# Meeting a charged, greasy helical face on a Prochlorococcus pili assembly chaperone

The target was a Gram-negative pili assembly chaperone from Prochlorococcus, in a sequence that may be only one domain of the protein. The binder was a 71-residue minibinder. Everything said here about structure and binding is a reasonable guess from a structure prediction model; none of it was measured, and whether any of these sequences really binds is unknown.

Target sequence: MNKSLTISDSLIGSLCREIEYIRHRYKTVTISLQNSKDKILRERLLNEIISLKQRRLELIDISEQFRSKFQSSISKLFLYELCNRPL

Starting binder sequence: DERRRAERWLRRDERRWRLTRRFFELGFRVFDAEEAIEDSGGASPEELEALEREYRRLKRQMERIWYELDD

Structure prediction before any mutation:
Amino acid sequence: MNKSLTISDSLIGSLCREIEYIRHRYKTVTISLQNSKDKILRERLLNEIISLKQRRLELIDISEQFRSKFQSSISKLFLYELCNRPL
Amino acid sequence: DERRRAERWLRRDERRWRLTRRFFELGFRVFDAEEAIEDSGGASPEELEALEREYRRLKRQMERIWYELDD
């Protein structure tokens, strides 16, 4: 059974994709918050920012759990930098 | 209206996040199953077959979630 690299690559790709989604969404929500005057909409946008930050923290924890299972030093470094870059 | 659209988006986004977390949980289990197969040098053929069935089962579950997230 020599499939761990293929599974590792899929998981790394999914982590990268999810981090990119969170970054894009955070930017969009922040711009919307700057332009919004509706109190109820602003409250929902602020809650979304909190949720996005919490999801980022969860992904960082997941990436640390995968660190010992990854075979590639380059993949580990790339994932660490992607997850820890500020929003 | 704008609020109703936001509520639908939130529900879809929460579902996406739940599936994403489950995808990663299954990934950990697939790694564990691969290790069990690699470490099965003393296992009977029946035990090895059971380990391989579990591995395939977990991978199918991951694949189903992956297709669902891709939609």

The site lies almost entirely on target helices, and it poses a mixed chemical problem. Down its middle runs a greasy strip that includes I7, L11, L15, L59, I62 and F66. Around that strip sit charges of both signs: R17, R25, R44, R55 and K69 on the basic side, and E18, E48, E58 and D38 on the acidic side. A binder has to cover the strip with nonpolar surface while setting each of its own charges near an opposite one. The wrong sign, or a polar group over the greasy strip, should cost binding.

The starting binder met this face mainly through its long first helix. Each variant below was made from the best sequence so far, called the parent sequence, and was compared with it.

## The first helix, from R44 to E18

The first mutation was A6Q. A6 sits near the start of the binder's first helix, in the neighbourhood of target residues L41 and R44, but it made no steady contact with the target. By the prediction, A6Q appeared to compromise binding, and the parent sequence was kept. The model did not settle on a placement for the variant, so no new contacts can be read. Glutamine is larger and more polar than alanine, and a likely reason is that this spot had little room for the extra bulk.

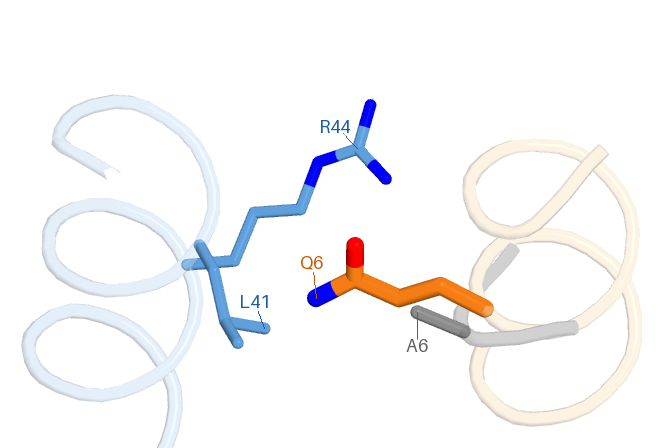
Close-up of A6Q laid onto the earlier pose, with the old side chain gray, the new one orange, and target residues L41 and R44 blue. In every panel, a dashed line is a polar contact in that particular model; the discussion ignores those that don't recur across predictions.

The next variant carried T20S, further along the same helix, where T20 rested against the target's E18. The takeaway for T20S was that predicted binding deteriorated, so the parent sequence stood. S20 had no steady contact with the target, and the binder was modelled in a different pose. Serine lacks threonine's methyl group, and losing that small nonpolar patch may have loosened the fit beside E18.

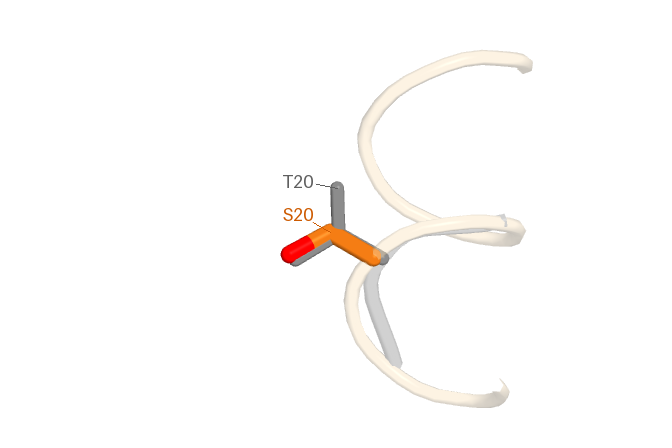
Close-up of T20S, with the old binder laid onto the new pose; no target residue lies close enough to be drawn.

W17H came next. W17 covered a broad patch of the target made up of R55, E58 and L59. When W17H was introduced, the modelled complex with the target was weaker, and the mutation was dropped. No trustworthy placement emerged for H17. Histidine is still aromatic, but it is smaller and more polar than tryptophan, so it probably could not cover the same patch.

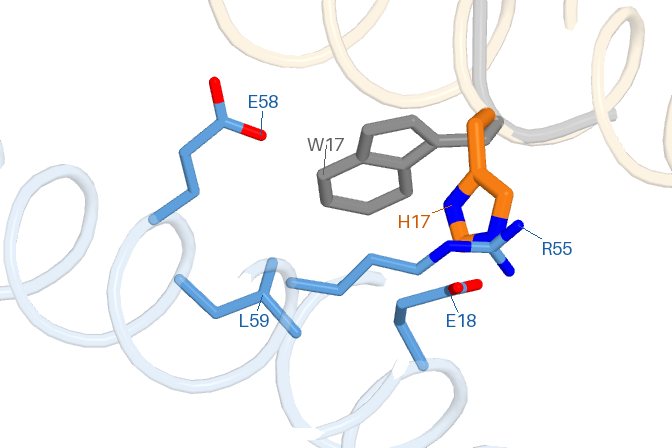
Close-up of W17H laid onto the earlier pose, with target residues E18, R55, E58 and L59.

The same position was then changed to aspartate. W17D removed the same tryptophan and its contacts with R55, E58 and L59. The effect of W17D on predicted binding was negative, and the parent sequence again carried on. Here too the model gave no dependable pose. Aspartate could in principle attract R55, but it is small, it offers L59 nothing nonpolar, and it would sit near the like charge of E58. Both replacements at position 17 gave up tryptophan's large aromatic surface, which is the simplest explanation that fits the two results.

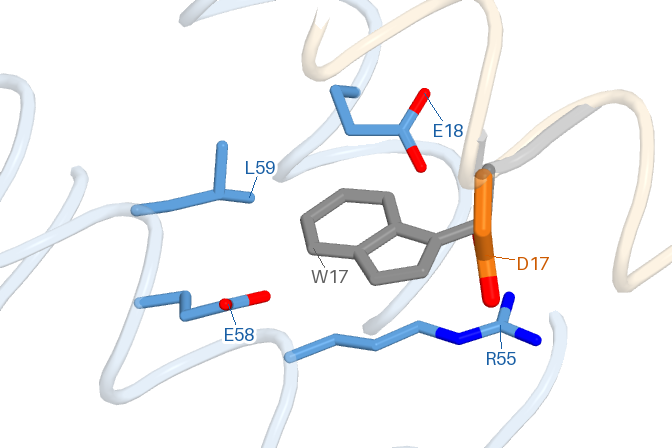
Close-up of W17D laid onto the earlier pose, with target residues E18, R55, E58 and L59.

W9Q tested the other tryptophan on this helix, one that lay against the target's R25. By the prediction, W9Q appeared to compromise binding, and W9 was retained. Q9 could not be placed with confidence. A flat aromatic ring can sit well against an arginine side chain, and glutamine has no ring to offer, which may account for the loss.

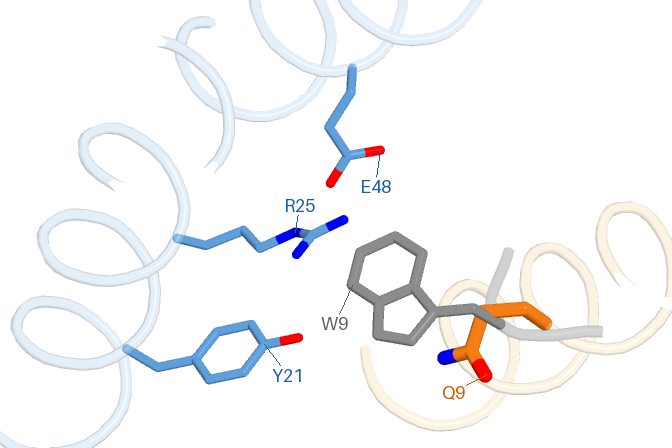
Close-up of W9Q laid onto the earlier pose, with target residues Y21, R25 and E48.

## The rim of the site: Y55 and E34

Y55H moved to the binder's second helix, where Y55 came only marginally close to the target's K3. The takeaway for Y55H was that predicted binding held steady, and the parent sequence was left as it was. H55 had no lasting contact with the target. Since the tyrosine had contributed so little there, exchanging it probably had little to disturb.

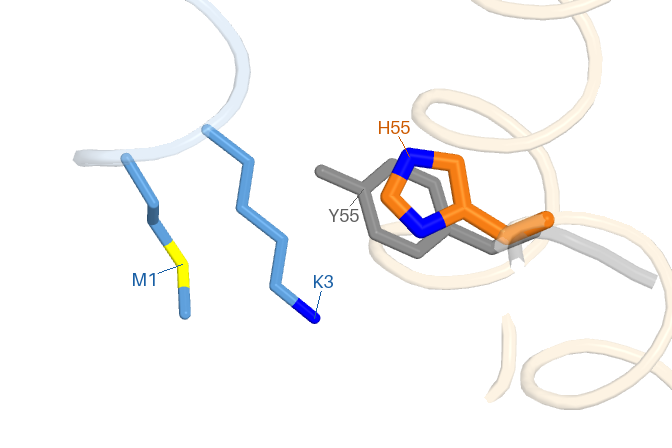
Close-up of Y55H, with target residues M1 and K3.

E34R reversed a charge near the end of the first helix, where E34 touched the target's S4. When E34R was introduced, the modelled complex was no different in strength, and the mutation was not carried forward. R34 lost the contact with S4, while F23 gained one with S10, and W66 on the second helix gained contacts with S10 and S14. These gains may have offset the loss, though the contacts alone cannot prove it.

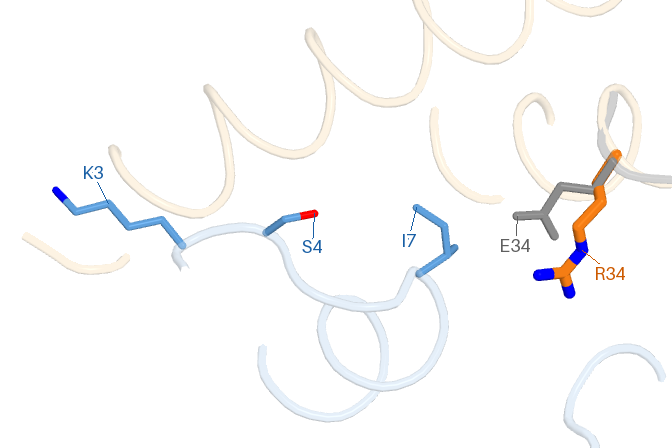
Close-up of E34R, with target residues K3, S4 and I7.

## Positions 11 and 10, facing R44 and E48

R11D reversed a charge in the first helix. R11 had no steady contact with the target, although R44 was the nearest notable residue. The effect of R11D on predicted binding was positive, and the variant became the new parent sequence. D11 made no steady contact either. Elsewhere, E35 formed a salt bridge with the target's K69, and W66 came to rest on S14. Position 11 lies in an arginine-rich stretch of the binder that faces basic target residues, so removing one positive charge may have eased repulsion at a distance.

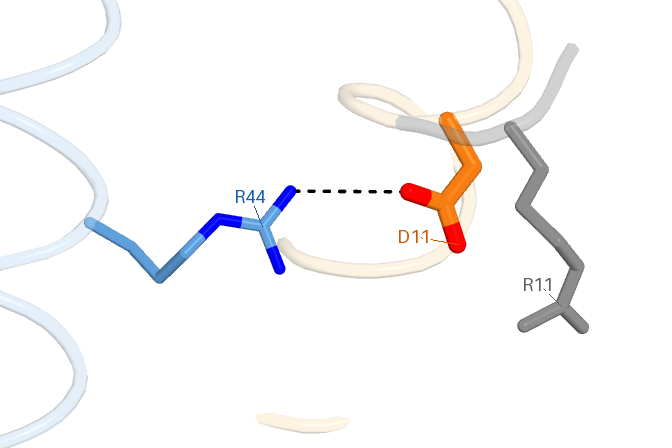
Close-up of R11D, with target residue R44.

L10I, made on top of R11D, changed the neighbouring residue. L10 packed against the target's R44 and E48. By the prediction, L10I appeared to boost binding, and it too was carried forward. I10 touched the same two residues, so the contacts do not explain the gain. Isoleucine matches leucine in size and greasiness but branches closer to the backbone, and that difference in shape may have suited the spot better.

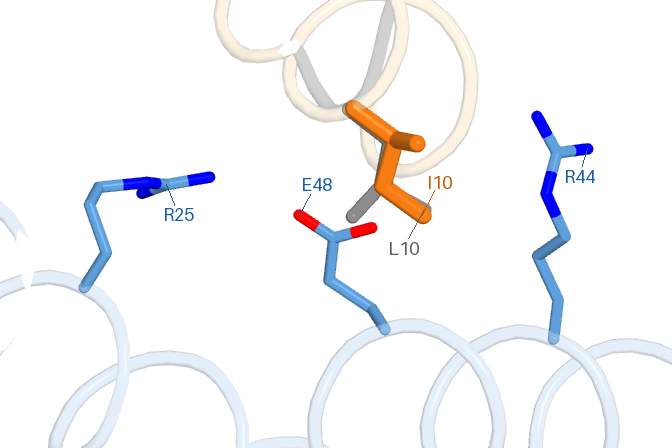
Close-up of L10I, with target residues R25, R44 and E48.

## The C-terminal end of helix two, and E34 again

L69K placed a charge near the end of the second helix, where L69 only grazed the target's R17 and E18. The takeaway for L69K was that predicted binding deteriorated by a large margin, and the parent sequence was kept. K69 of the binder formed a salt bridge with the target's E81, outside the original site, and the whole pose shifted. Contacts from E2 to L41, I10 to R44 and D13 to R25 disappeared. The new charge pair seems to have come at the expense of the established interface.

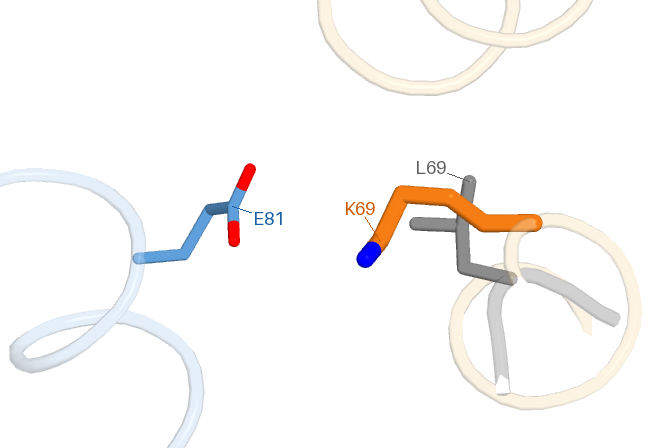
Close-up of L69K, with the old binder laid onto the new pose and target residue E81.

E34R was then tried again, now in the parent sequence carrying R11D and L10I. In this background E34 made only slight contact with the target's I7. When E34R was introduced, the modelled complex was weaker, and E34 stayed. R34 had the same slight contact with I7. W17 gained a contact with E18 and D32 a salt bridge with K69, while I10 lost its packing on R44. The same mutation had been neutral earlier, so its effect depended on the background, and the contacts do not clearly say why.

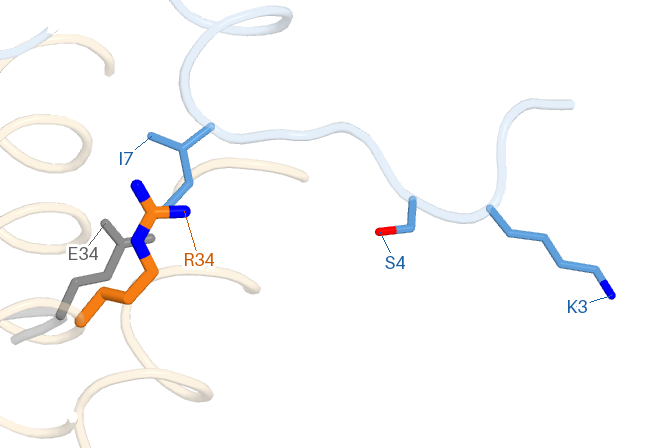
Close-up of E34R in the later parent sequence, with target residues K3, S4 and I7.

## The aromatic contact with Q65 and F66

F28W exchanged one aromatic residue for a larger one. F28 sat on the target's Q65 and F66. The effect of F28W on predicted binding was positive, and the mutation joined the parent sequence. W28 kept both contacts and added a hydrogen bond to Q65. D13 also came to pack on E48, and F24 on F66. Tryptophan offers more aromatic surface than phenylalanine and can form a hydrogen bond as well, which suits a greasy residue beside a polar one.

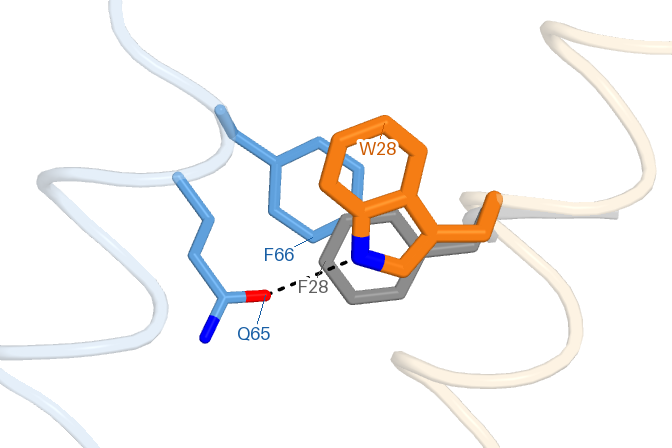
Close-up of F28W, with target residues Q65 and F66.

## The second helix over I7 and L11

M62L altered a residue on the second helix that made light contact with the target's I7 and L11. By the prediction, M62L appeared to compromise binding severely, and M62 was retained. L62 still brushed I7 but no longer reached L11. W66 lost its contacts with S10 and S14, and D13 its contact with E48, while F31 gained one with S8. Leucine is shorter than the long, flexible methionine, which may explain the lost reach, but so large a drop is more than these contacts account for.

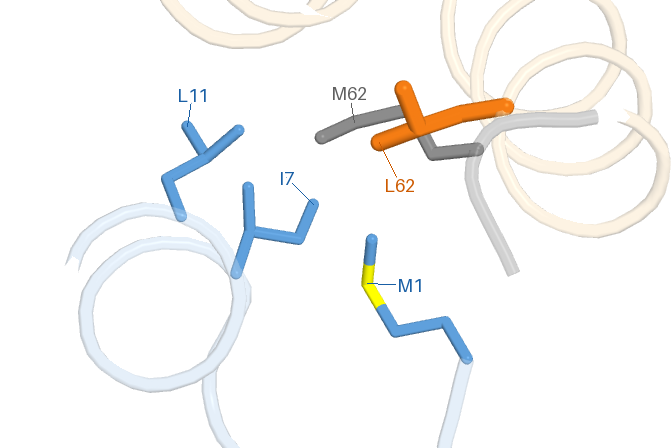
Close-up of M62L, with target residues M1, I7 and L11.

## T20 beside E18, in the later background

T20S returned in the parent sequence that now held R11D, L10I and F28W, with T20 still packed on the target's E18. The takeaway for T20S was that predicted binding deteriorated sharply, and T20 remained. This time S20 did touch E18 and even formed a hydrogen bond to it, yet the pose shifted and D13 lost its contact with E48. A polar contact was therefore not enough. The missing methyl group remains a plausible reason in both backgrounds.

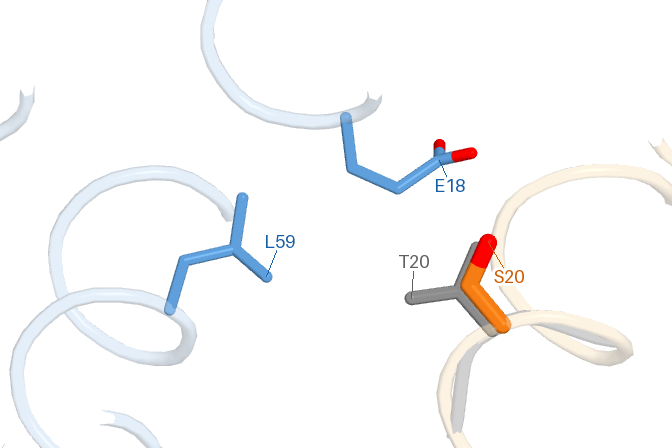
Close-up of T20S in the later parent sequence, with the target residues E18 and L59.

## The outer second helix and the C-terminus

E63W put a large aromatic residue on the second helix, where E63 had no steady contact with the target. When E63W was introduced, the modelled complex was much weaker, and the mutation was not kept. W63 did gain contacts, with L5, I7 and S10, but the pose shifted and D13 again lost its contact with E48. The bulky ring probably made room for itself by disturbing an arrangement that already fitted.

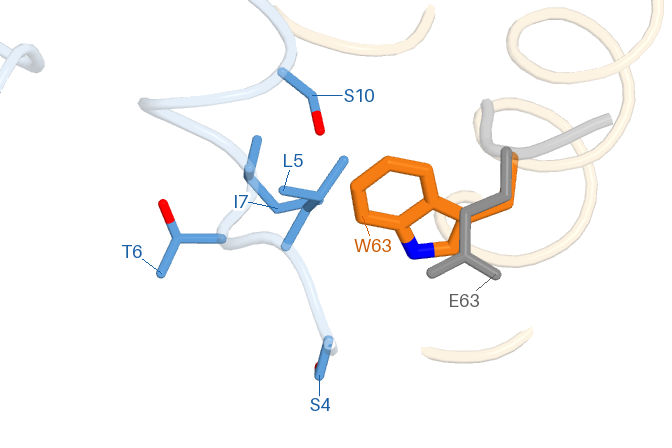
Close-up of E63W, with target residues L5, I7 and S10 among those drawn.

D71Q changed the last residue of the binder, which had no steady contact with the target. The effect of D71Q on predicted binding was negative, and D71 stayed. Q71 made no steady contact either. M62 packed more firmly on I7 and L11, but R12 came close to the like charge of R25, and D13 lost its contact with E48. Losing a negative charge may matter against a face with several basic residues, though the contacts do not settle the point.

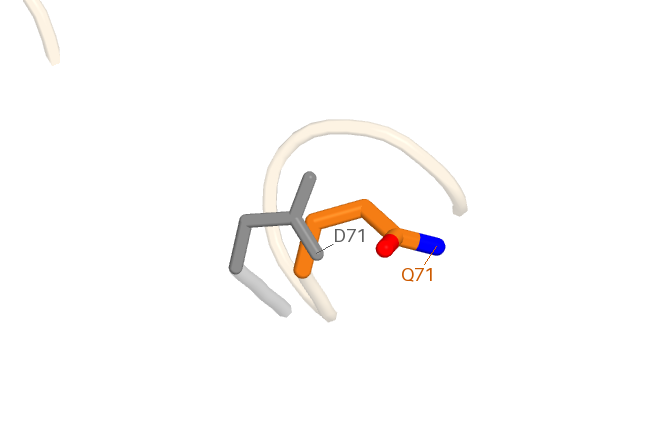
Close-up of D71Q; no target residue lies close enough to be drawn.

## The final sequence and what this target wants

The best sequence carried three mutations, L10I, R11D and F28W, and was predicted to bind far better than the starting binder.

Final binder sequence: DERRRAERWIDRDERRWRLTRRFFELGWRVFDAEEAIEDSGGASPEELEALEREYRRLKRQMERIWYELDD

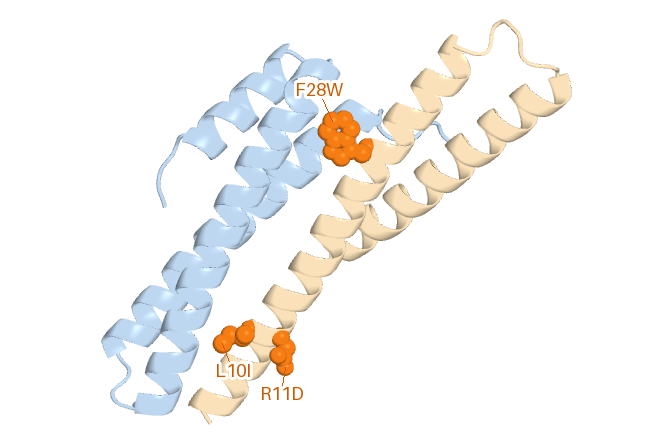
The whole final complex, with the target pale blue, the binder pale orange, and the changed side chains I10, D11 and W28 as orange spheres.

The predictions favor a first helix that covers the greasy strip with large nonpolar side chains. In the final model, F23, F24 and F31 met residues such as L11, I62 and F66. Position 28 is best served by tryptophan, which packed on Q65 and F66 and hydrogen-bonded to Q65. Position 17 needs a tryptophan over R55, E58 and L59, since neither histidine nor aspartate could replace it, and position 9 favored tryptophan over glutamine beside R25.

Small details of shape also counted. Position 10 preferred isoleucine to leucine against R44 and E48, and position 20 preferred threonine to serine beside E18 in both backgrounds. Position 6 favored alanine over the larger glutamine.

Charges should be matched to their partners. In the final model E7 paired with R44, R16 with E18, E35 with K69, and D70 with R17. Aspartate was better than arginine at position 11 even without direct contact, which argues against adding more positive charge there. At position 34 glutamate is the safer choice, but only tentatively, because arginine was neutral in one background and worse in another.

The second helix calls for restraint. In the final model W66 packed on S10, G13, S14 and R17, and changes nearby were costly: leucine at 62, tryptophan at 63 and lysine at 69 were all predicted to be much worse. Position 55 tolerated histidine. The thing to avoid is a new contact, however attractive by itself, that pulls the binder out of a pose already satisfying the rest of the face.